# Side-chain replacements in a minibinder against E. coli thermosensitive gluconokinase

The target is the thermosensitive gluconokinase of Escherichia coli, an enzyme that phosphorylates gluconate. The site is built mostly from helices and loops, and mixes nonpolar patches with polar and charged groups.

Target sequence: MAGESFILMGVSGSGKTLIGSKVAALLSAKFIDGDDLHPAKNIDKMSQGIPLSDEDRLPWLERLNDASYSLYKKNETGFIVCSSLKKQYRDILRKGSPHVHFLWLDGDYETILARMQRRAGHFMPVALLKSQFEALERPQADEQDIVRIDINHDIANVTEQCRQAVLAIRQNRICAKEGSASDQRCE

Starting binder, 67 residues: QLSDEEEERRVRAYFRRAVDYYYRNRGYRGRRRRRRLRRRLRRRFGVDLFDLYDMYDNFMAALARRR

Here is the predicted structure of the unmutated complex.
């Protein structure tokens, strides 16, 4: 049995860390916050308020891809939090690492804005959240390794959607390995 | 409706307040203390620190595209 990685993707405020940690616990899987893997150079730029370029992000995304490959070789399941807003980033994360899938926490602007503002003592400029939606390159049919998760439900429901997506992905992998003679086992 | 310049000013001020709050309170080296501080920032400003940087980067890129 080979390992696997599930990347929690989506805009800021969609619940990637909360949902990712909960589903990882349910499945006795590893949980990796992708932000913990930034190179020191990126941390220094962030501390100075300097934006990261795509060139800055490349080494970081490669570290996340390495983490996925390690999980695969160790025969482990892991959940990795990374916004993954551009297809270019998703392509780096999936390249050369078997059994990488994305769980896209999809919610509309109003739902996410209301959730972020409910918990804060300070009003966040709406332009910050709008920029996330502007940056998001929504997955298309050519990215068949992405499962959409509707976050317009409570935390328990969204967590269960993620768990079911994992089970479906695993089942599909079993069916592909066994060939067409076992097709009736697919749900 | 805010002009691009006024919108940028508000975003920069918000970003600076959150970053200053984090670094003013950051006297700790431990992983547990950093996680606790990130939770406090999220509660006070409504965003996690690294989400804030990501949002800021995307805002500045969008602003530059409009110019």
């Amino acid at each position: 049995m080979a390992g696997e990685s599930f990347i929690l993707m989506g805009v800021s405020g969609s619940g990637k860390t909360l949902i990712g940690s909960k589903v990882a616990a349910l499945l006795s899987a590893k949980f990796i916050d992708g932000d913990d893997l930034h190179p020191a150079k990126n941390i220094d730029k962030m501390s100075q308020g300097i934006p990261l370029s795509d060139e800055d992000r490349l080494p970081w995304l490669e570290r996340l891809n390495d983490a996925s490959y390690s999980l695969y070789k160790k025969n482990e399941t892991g959940f990795i939090v990374c916004s993954s807003l551009k297809k270019q980033y998703r392509d780096i994360l999936r390249k050369g690492s078997p059994h990488v899938h994305f769980l896209w926490l999809d919610g509309d602007y109003e739902t996410i804005l209301a959730r972020m503002q409910r918990r804060a003592g300070h009003f966040m400029p709406v332009a910050l959240l709008k920029s996330q939606f502007e940056a998001l390159e929504r997955p298309q049919a050519d990215e068949q390794d992405i499962v959409r998760i509707d976050i317009n439900h409570d935390i328990a429901n969204v967590t269960e959607q993620c768990r079911q997506a994992v089970l479906a992905i695993r089942q599909n992998r079993i069916c592909a390995k066994e060939g067409s003679a076992s097709d009736q086992r697919c749900e | 409706q805010l002009s691009d310049e006024e919108e940028e000013r508000r975003v920069r001020a918000y970003f600076r307040r959150a970053v200053d709050y984090y670094y003013r309170n950051r006297g700790y080296r431990g992983r547990r203390r950093r996680r606790r501080l990130r939770r406090r920032l999220r509660r006070r400003f409504g965003v996690d620190l690294f989400d804030l940087y990501d949002m800021y980067d995307n805002f500045m890129a969008a602003l530059a595209r409009r110019r």

All structures and binding effects described here are computed, and none has been measured.

The binder has three helices. Helix 1 rests on target F123, M124, P125 and L128, while helix 2 offers R38 to target D33 and D36. Helix 3 has target M46, P51 and L52 along one side and target M116, S131 and Q132 along another. Each step makes replacements in the template, meaning the best design so far, and is judged against it.

## Step 1: V11I

V11I is predicted to be harmful. In the template, this helix 1 valine lies against target P125 and L128. Isoleucine adds only one carbon, which may be too much for a snug fit, but the variant cannot be placed reliably on the target, so crowding remains a guess. V11 stays.

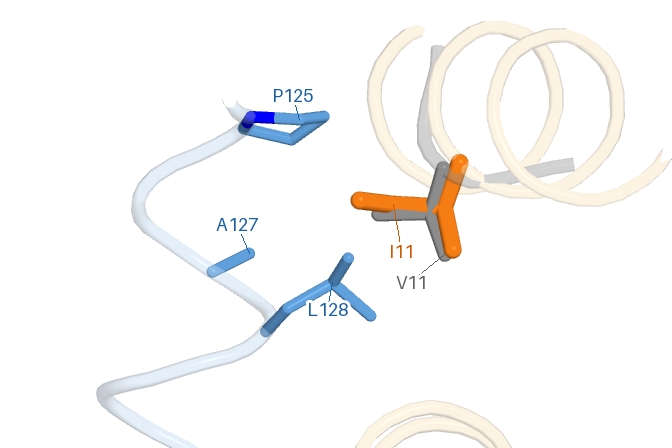
V11I beside target P125, A127 and L128, with the old side chain in gray, the new one in orange and target residues in blue. Dashes in these pictures mark polar contacts in a single prediction; only those that persist from model to model count as bonds in the text.

## Step 2: V47I/L52V/Y53D

The calculation strongly disfavors V47I/L52V/Y53D. Binder V47, in a loop, touches target M116. On helix 3, L52 grazes target L128, and Y53 rests on target M46 while hydrogen bonding to its backbone.

No dependable complex emerges for the variant. A short, charged aspartate seems a poor substitute for a ring next to methionine, although any of the three replacements could contribute. None is kept.

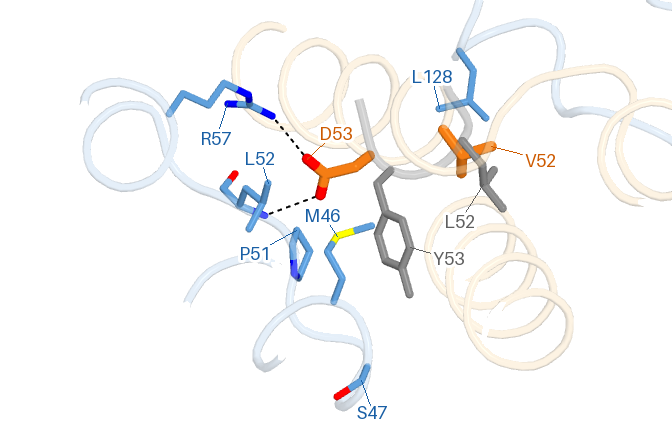
Y53D and L52V, with target M46, P51, L52 and L128.

## Step 3: V11F/F50L/F59L

V11F/F50L/F59L underperforms badly in silico and is dropped. It enlarges the valine facing target P125 and L128 and removes two rings from helix 3. Binder F50 normally lies on target D35, I43 and M46, and binder F59 on target A127. Crowding at one spot and lost coverage at the others are both plausible, but the new arrangement is too uncertain to tell.

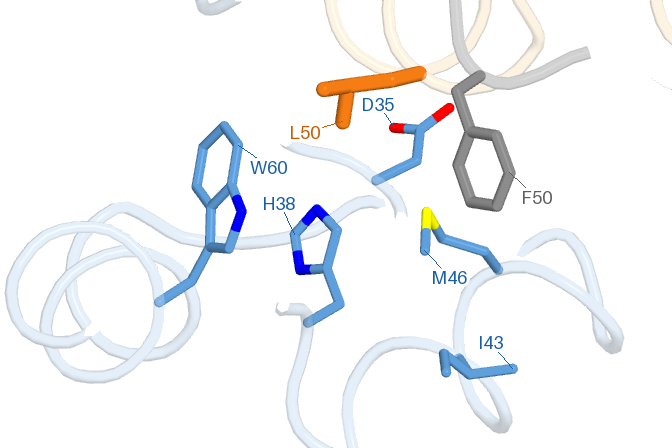
F50L near target D35, H38, I43 and M46.

## Step 4: R16Q/F59N

R16Q/F59N is predicted to be damaging, so the template stands. Binder R16, on helix 1, only brushes target Q48, whereas binder F59 covers target A127 and makes a backbone hydrogen bond to target S131. Trading that nonpolar ring for a small amide looks the likelier cause, though the replacements come together and yield no trustworthy geometry.

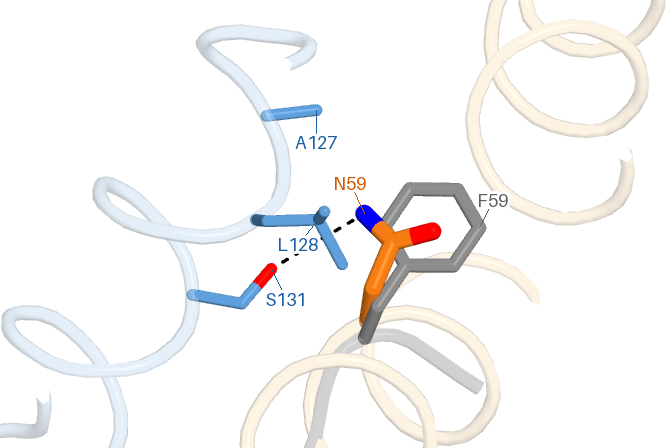
F59N alongside target A127, L128 and S131.

## Step 5: A62Q

A62Q is predicted to be advantageous and enters the template. Alanine, late in helix 3, hardly reaches target E134. Glutamine lies against target S131 and E134 and hydrogen bonds to the S131 backbone. Its length and amide group apparently outweigh two losses elsewhere: the salt bridge from binder R38 to target D36, and the backbone bond from binder F59 to target S131.

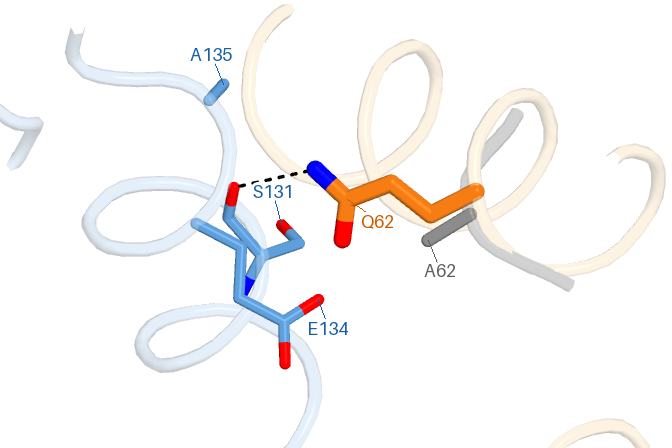
A62Q with target S131, E134 and A135.

## Step 6: R44T/Y53V

R44T/Y53V is predicted to be very harmful. Binder R44, on helix 2, makes main-chain hydrogen bonds with target G121 and H122, a loop that threonine merely skims. Valine at binder position 53 still touches target M46 but has no hydroxyl to bond with its backbone. Two separate attachments thus loosen at once, and either could account for the result. The template is unchanged.

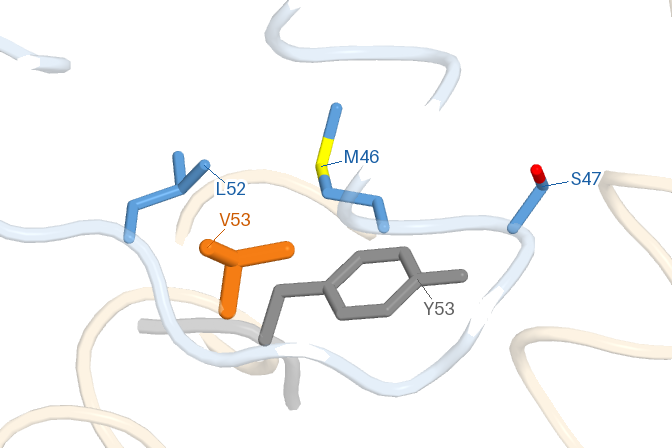
Y53V next to target M46, S47 and L52.

## Step 7: F50P

F50P is predicted to be tolerated, with no clear gain, so phenylalanine remains. Proline keeps the contact with target D35 and gives up the one with target M46, suggesting that the ring is dispensable here. Proline usually disrupts helices, but this position is in the first turn of helix 3, where its missing backbone NH probably costs little.

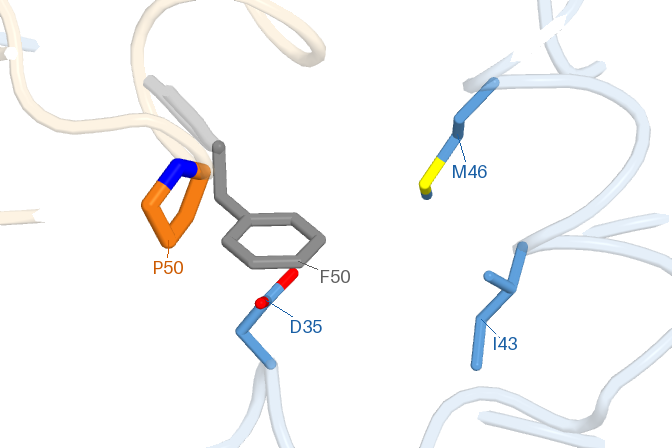
F50P with target D35, I43 and M46.

## Step 8: Y14F/N58T

Y14F/N58T outperforms the template in silico, and both replacements carry forward. On helix 1, phenylalanine retains tyrosine's contacts with target M124, P125 and L128, though not F123. On helix 3, threonine touches target S131 and A135 as asparagine does, and adds hydrogen bonds to target S131 and Q132.

Removing a hydroxyl from a nonpolar patch and placing one among polar partners both make chemical sense, but their contributions cannot be separated.

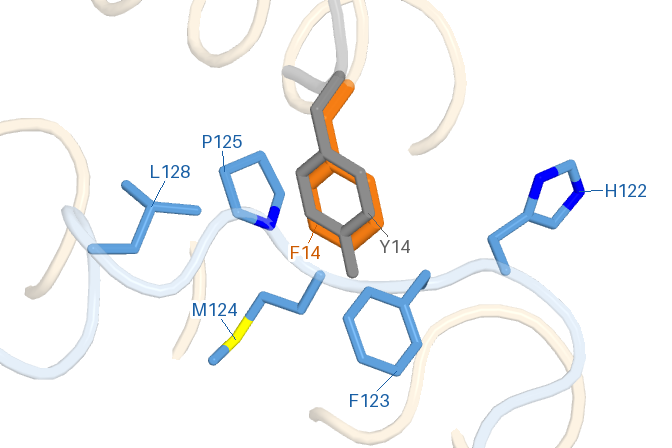
Y14F against target F123, M124, P125 and L128.

## Step 9: M55L/T58S

M55L/T58S is predicted to be severely damaging and is discarded. Binder M55 nestles among target S12, M116, M124, L128 and Q132, while binder T58 bonds to target S131 and Q132. The variant has no reliable placement. Branched leucine may not fit where flexible methionine does, and serine lacks threonine's methyl group for packing. Chemically similar residues need not be interchangeable in close quarters.

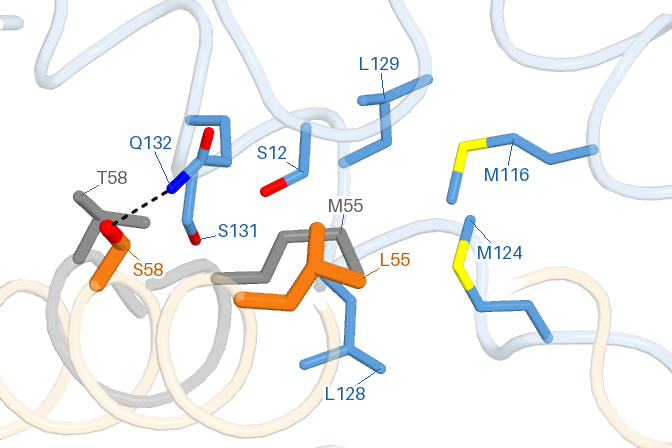
M55L and T58S among target S12, M116, M124, L128, S131 and Q132.

## Step 10: D51R

D51R is disfavored by the calculation, and aspartate stays. Binder D51, early in helix 3, touches target S12 and bonds to it through its own backbone. Arginine instead gains a salt bridge with target D35 and a hydrogen bond to target T17, but brings its positive charge near target K16.

Binder D54, M55 and T58 also lose hydrogen bonds to target S131 or Q132. Repulsion and these losses probably cost more than the new pairings return.

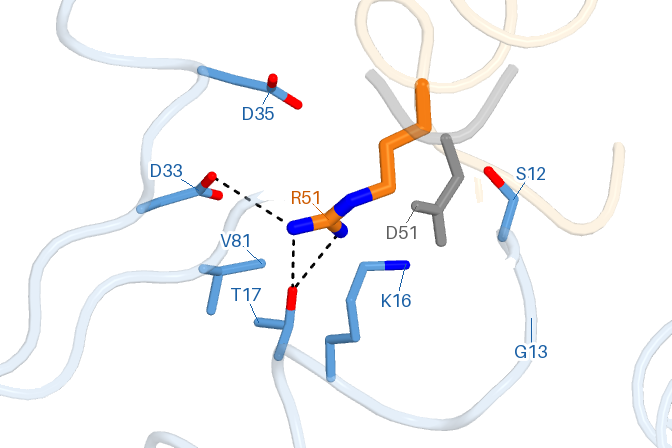
D51R near target S12, K16, T17 and D35.

## Step 11: V47A/Y53W

V47A/Y53W is predicted to be helpful and becomes the template. At this point binder Y53 rests only on target M46, whereas tryptophan spreads across target H38, N42, I43, M46 and L52. In the binder loop, alanine gives up valine's contact with target M124 and just grazes target M116. The broad indole ring is an appealing explanation, although this step alone cannot assign the credit.

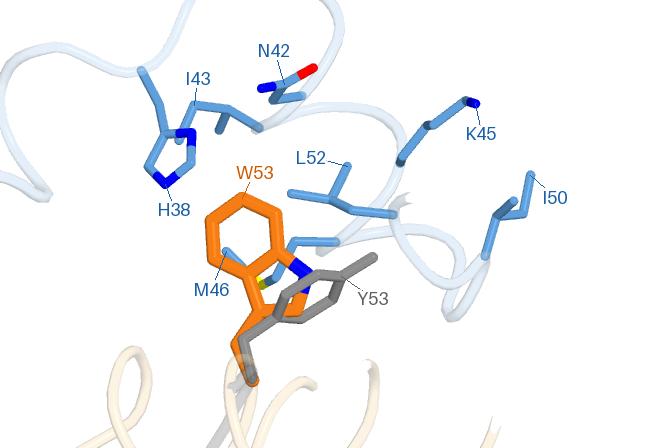
Y53W with target H38, N42, I43, M46 and L52.

## Step 12: W53Y

The reversal W53Y underperforms in silico. Tyrosine touches target M46, I50 and L52 and bonds to the I50 backbone, but lets go of target H38, N42 and I43. Because binder A47 is held constant, this comparison isolates tryptophan's advantage in this template, probably its wider coverage. W53 is retained.

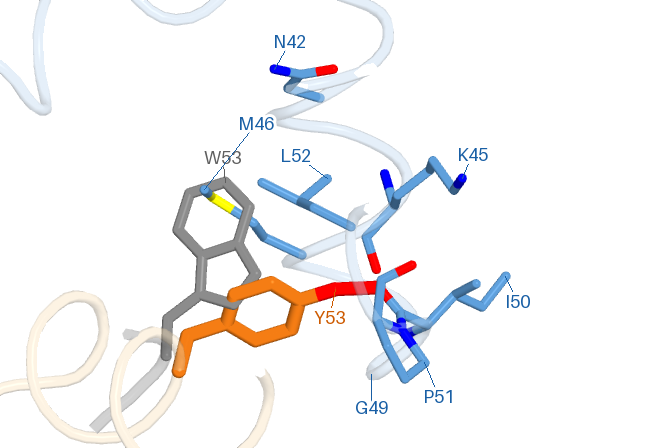
W53Y beside target N42, M46, I50 and L52.

## Step 13: D51E

D51E is predicted to be harmless but no real improvement, and is not adopted. Glutamate preserves the backbone hydrogen bond to target S12 and exchanges packing on that serine for a bond to the backbone of target G13. With the charge unchanged, this looks like an even trade.

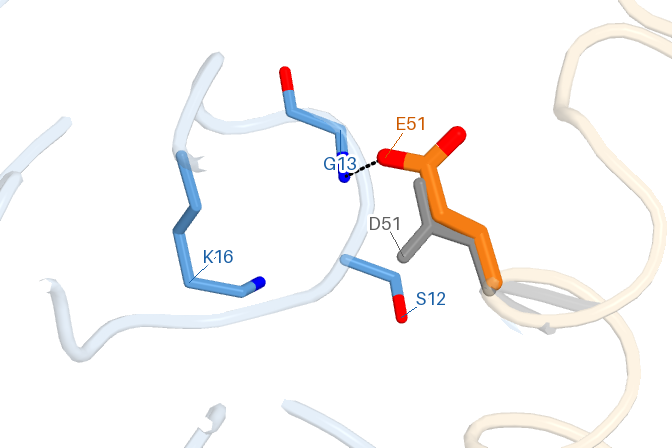
D51E near target S12, G13 and K16.

## Step 14: R44E

R44E is heavily disfavored by the calculation, so arginine stays. In this template binder R44 only brushes target R119 and H122, and glutamate is similarly loose against target R119 and A120. Elsewhere, binder F15 slips off target M46 and binder F59 off target S131. These modest changes do not explain so large an effect.

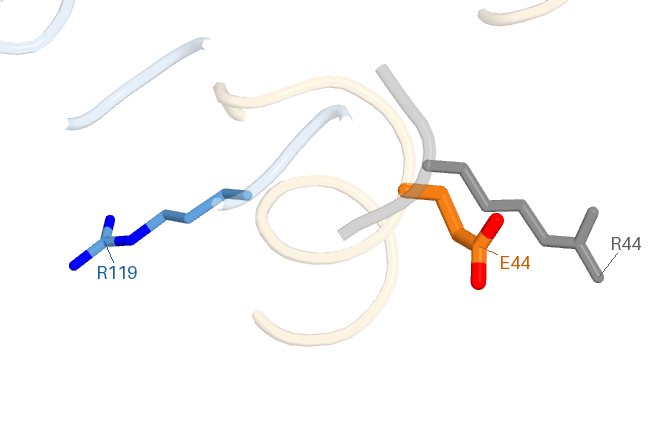
R44E next to target R119.

## Step 15: D51E/W53Y/D57S

D51E/W53Y/D57S is favored by the calculation, and all three replacements are kept. Binder E51 makes only glancing contact with target S12, G13 and D35. Binder Y53 now lies along target M46, I50, P51 and L52, bonding to the backbones of all but the proline. Binder S57 loses aspartate's salt bridge with target R57, yet still touches target P51 and L52 and bonds to the L52 backbone.

Separately, D51E is neutral and W53Y unfavorable, so the gain seems to depend on D57S, alone or in combination. Perhaps the smaller, uncharged serine lets tyrosine, one turn away, settle against the target loop.

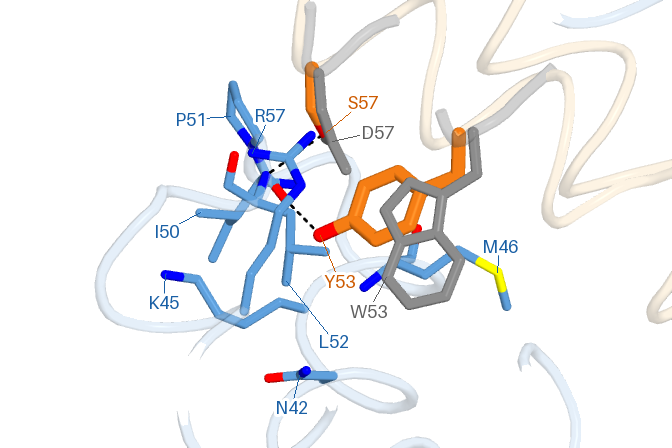
W53Y and D57S with target M46, I50, P51, L52 and R57.

## The resulting design

The best design is that of step 15, which carries Y14F/V47A/D51E/D57S/N58T/A62Q relative to the start. It far outperforms the starting binder in silico, and its interface is predicted with confidence.

Final sequence: QLSDEEEERRVRAFFRRAVDYYYRNRGYRGRRRRRRLRRRLRRRFGADLFELYDMYSTFMAQLARRR

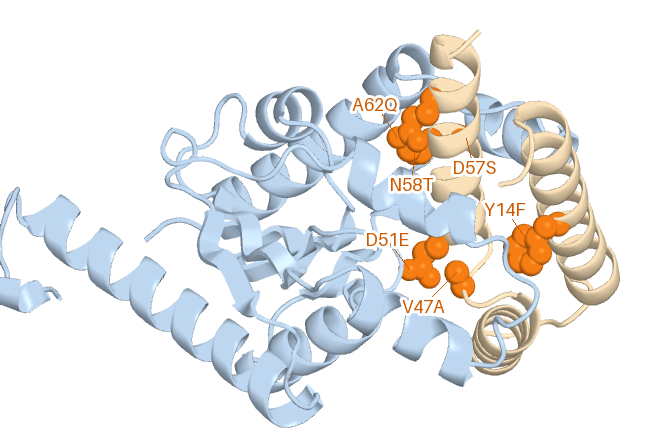
The whole final complex, with the target in pale blue, the binder in pale orange and side chains that differ from the start as orange spheres.

## What this target wants from a binder

The predictions favor nonpolar side chains against target F123 to L128: valine at binder position 11 and phenylalanine at 14 and 59. Binder M55 reaches between target S12, M116, L128 and Q132 and appears worth preserving, though the evidence for positions 14, 55 and 59 comes from combined replacements. Near target S131, neutral polar residues are favored, most clearly glutamine at binder position 62, with threonine at 58.

Against target M46 to L52, the calculation prefers a large aromatic at binder position 53, either tryptophan alongside D51 and D57 or, better, tyrosine alongside E51 and S57. Binder position 50 tolerates proline, and 51 accepts either acid.

The predictions argue against enlarging binder V11, placing arginine at 51 or reversing the charge at 44, and both combinations that shrink position 53 fare very poorly. They also caution against judging a replacement by one new bond, since its value can depend on the residues around it.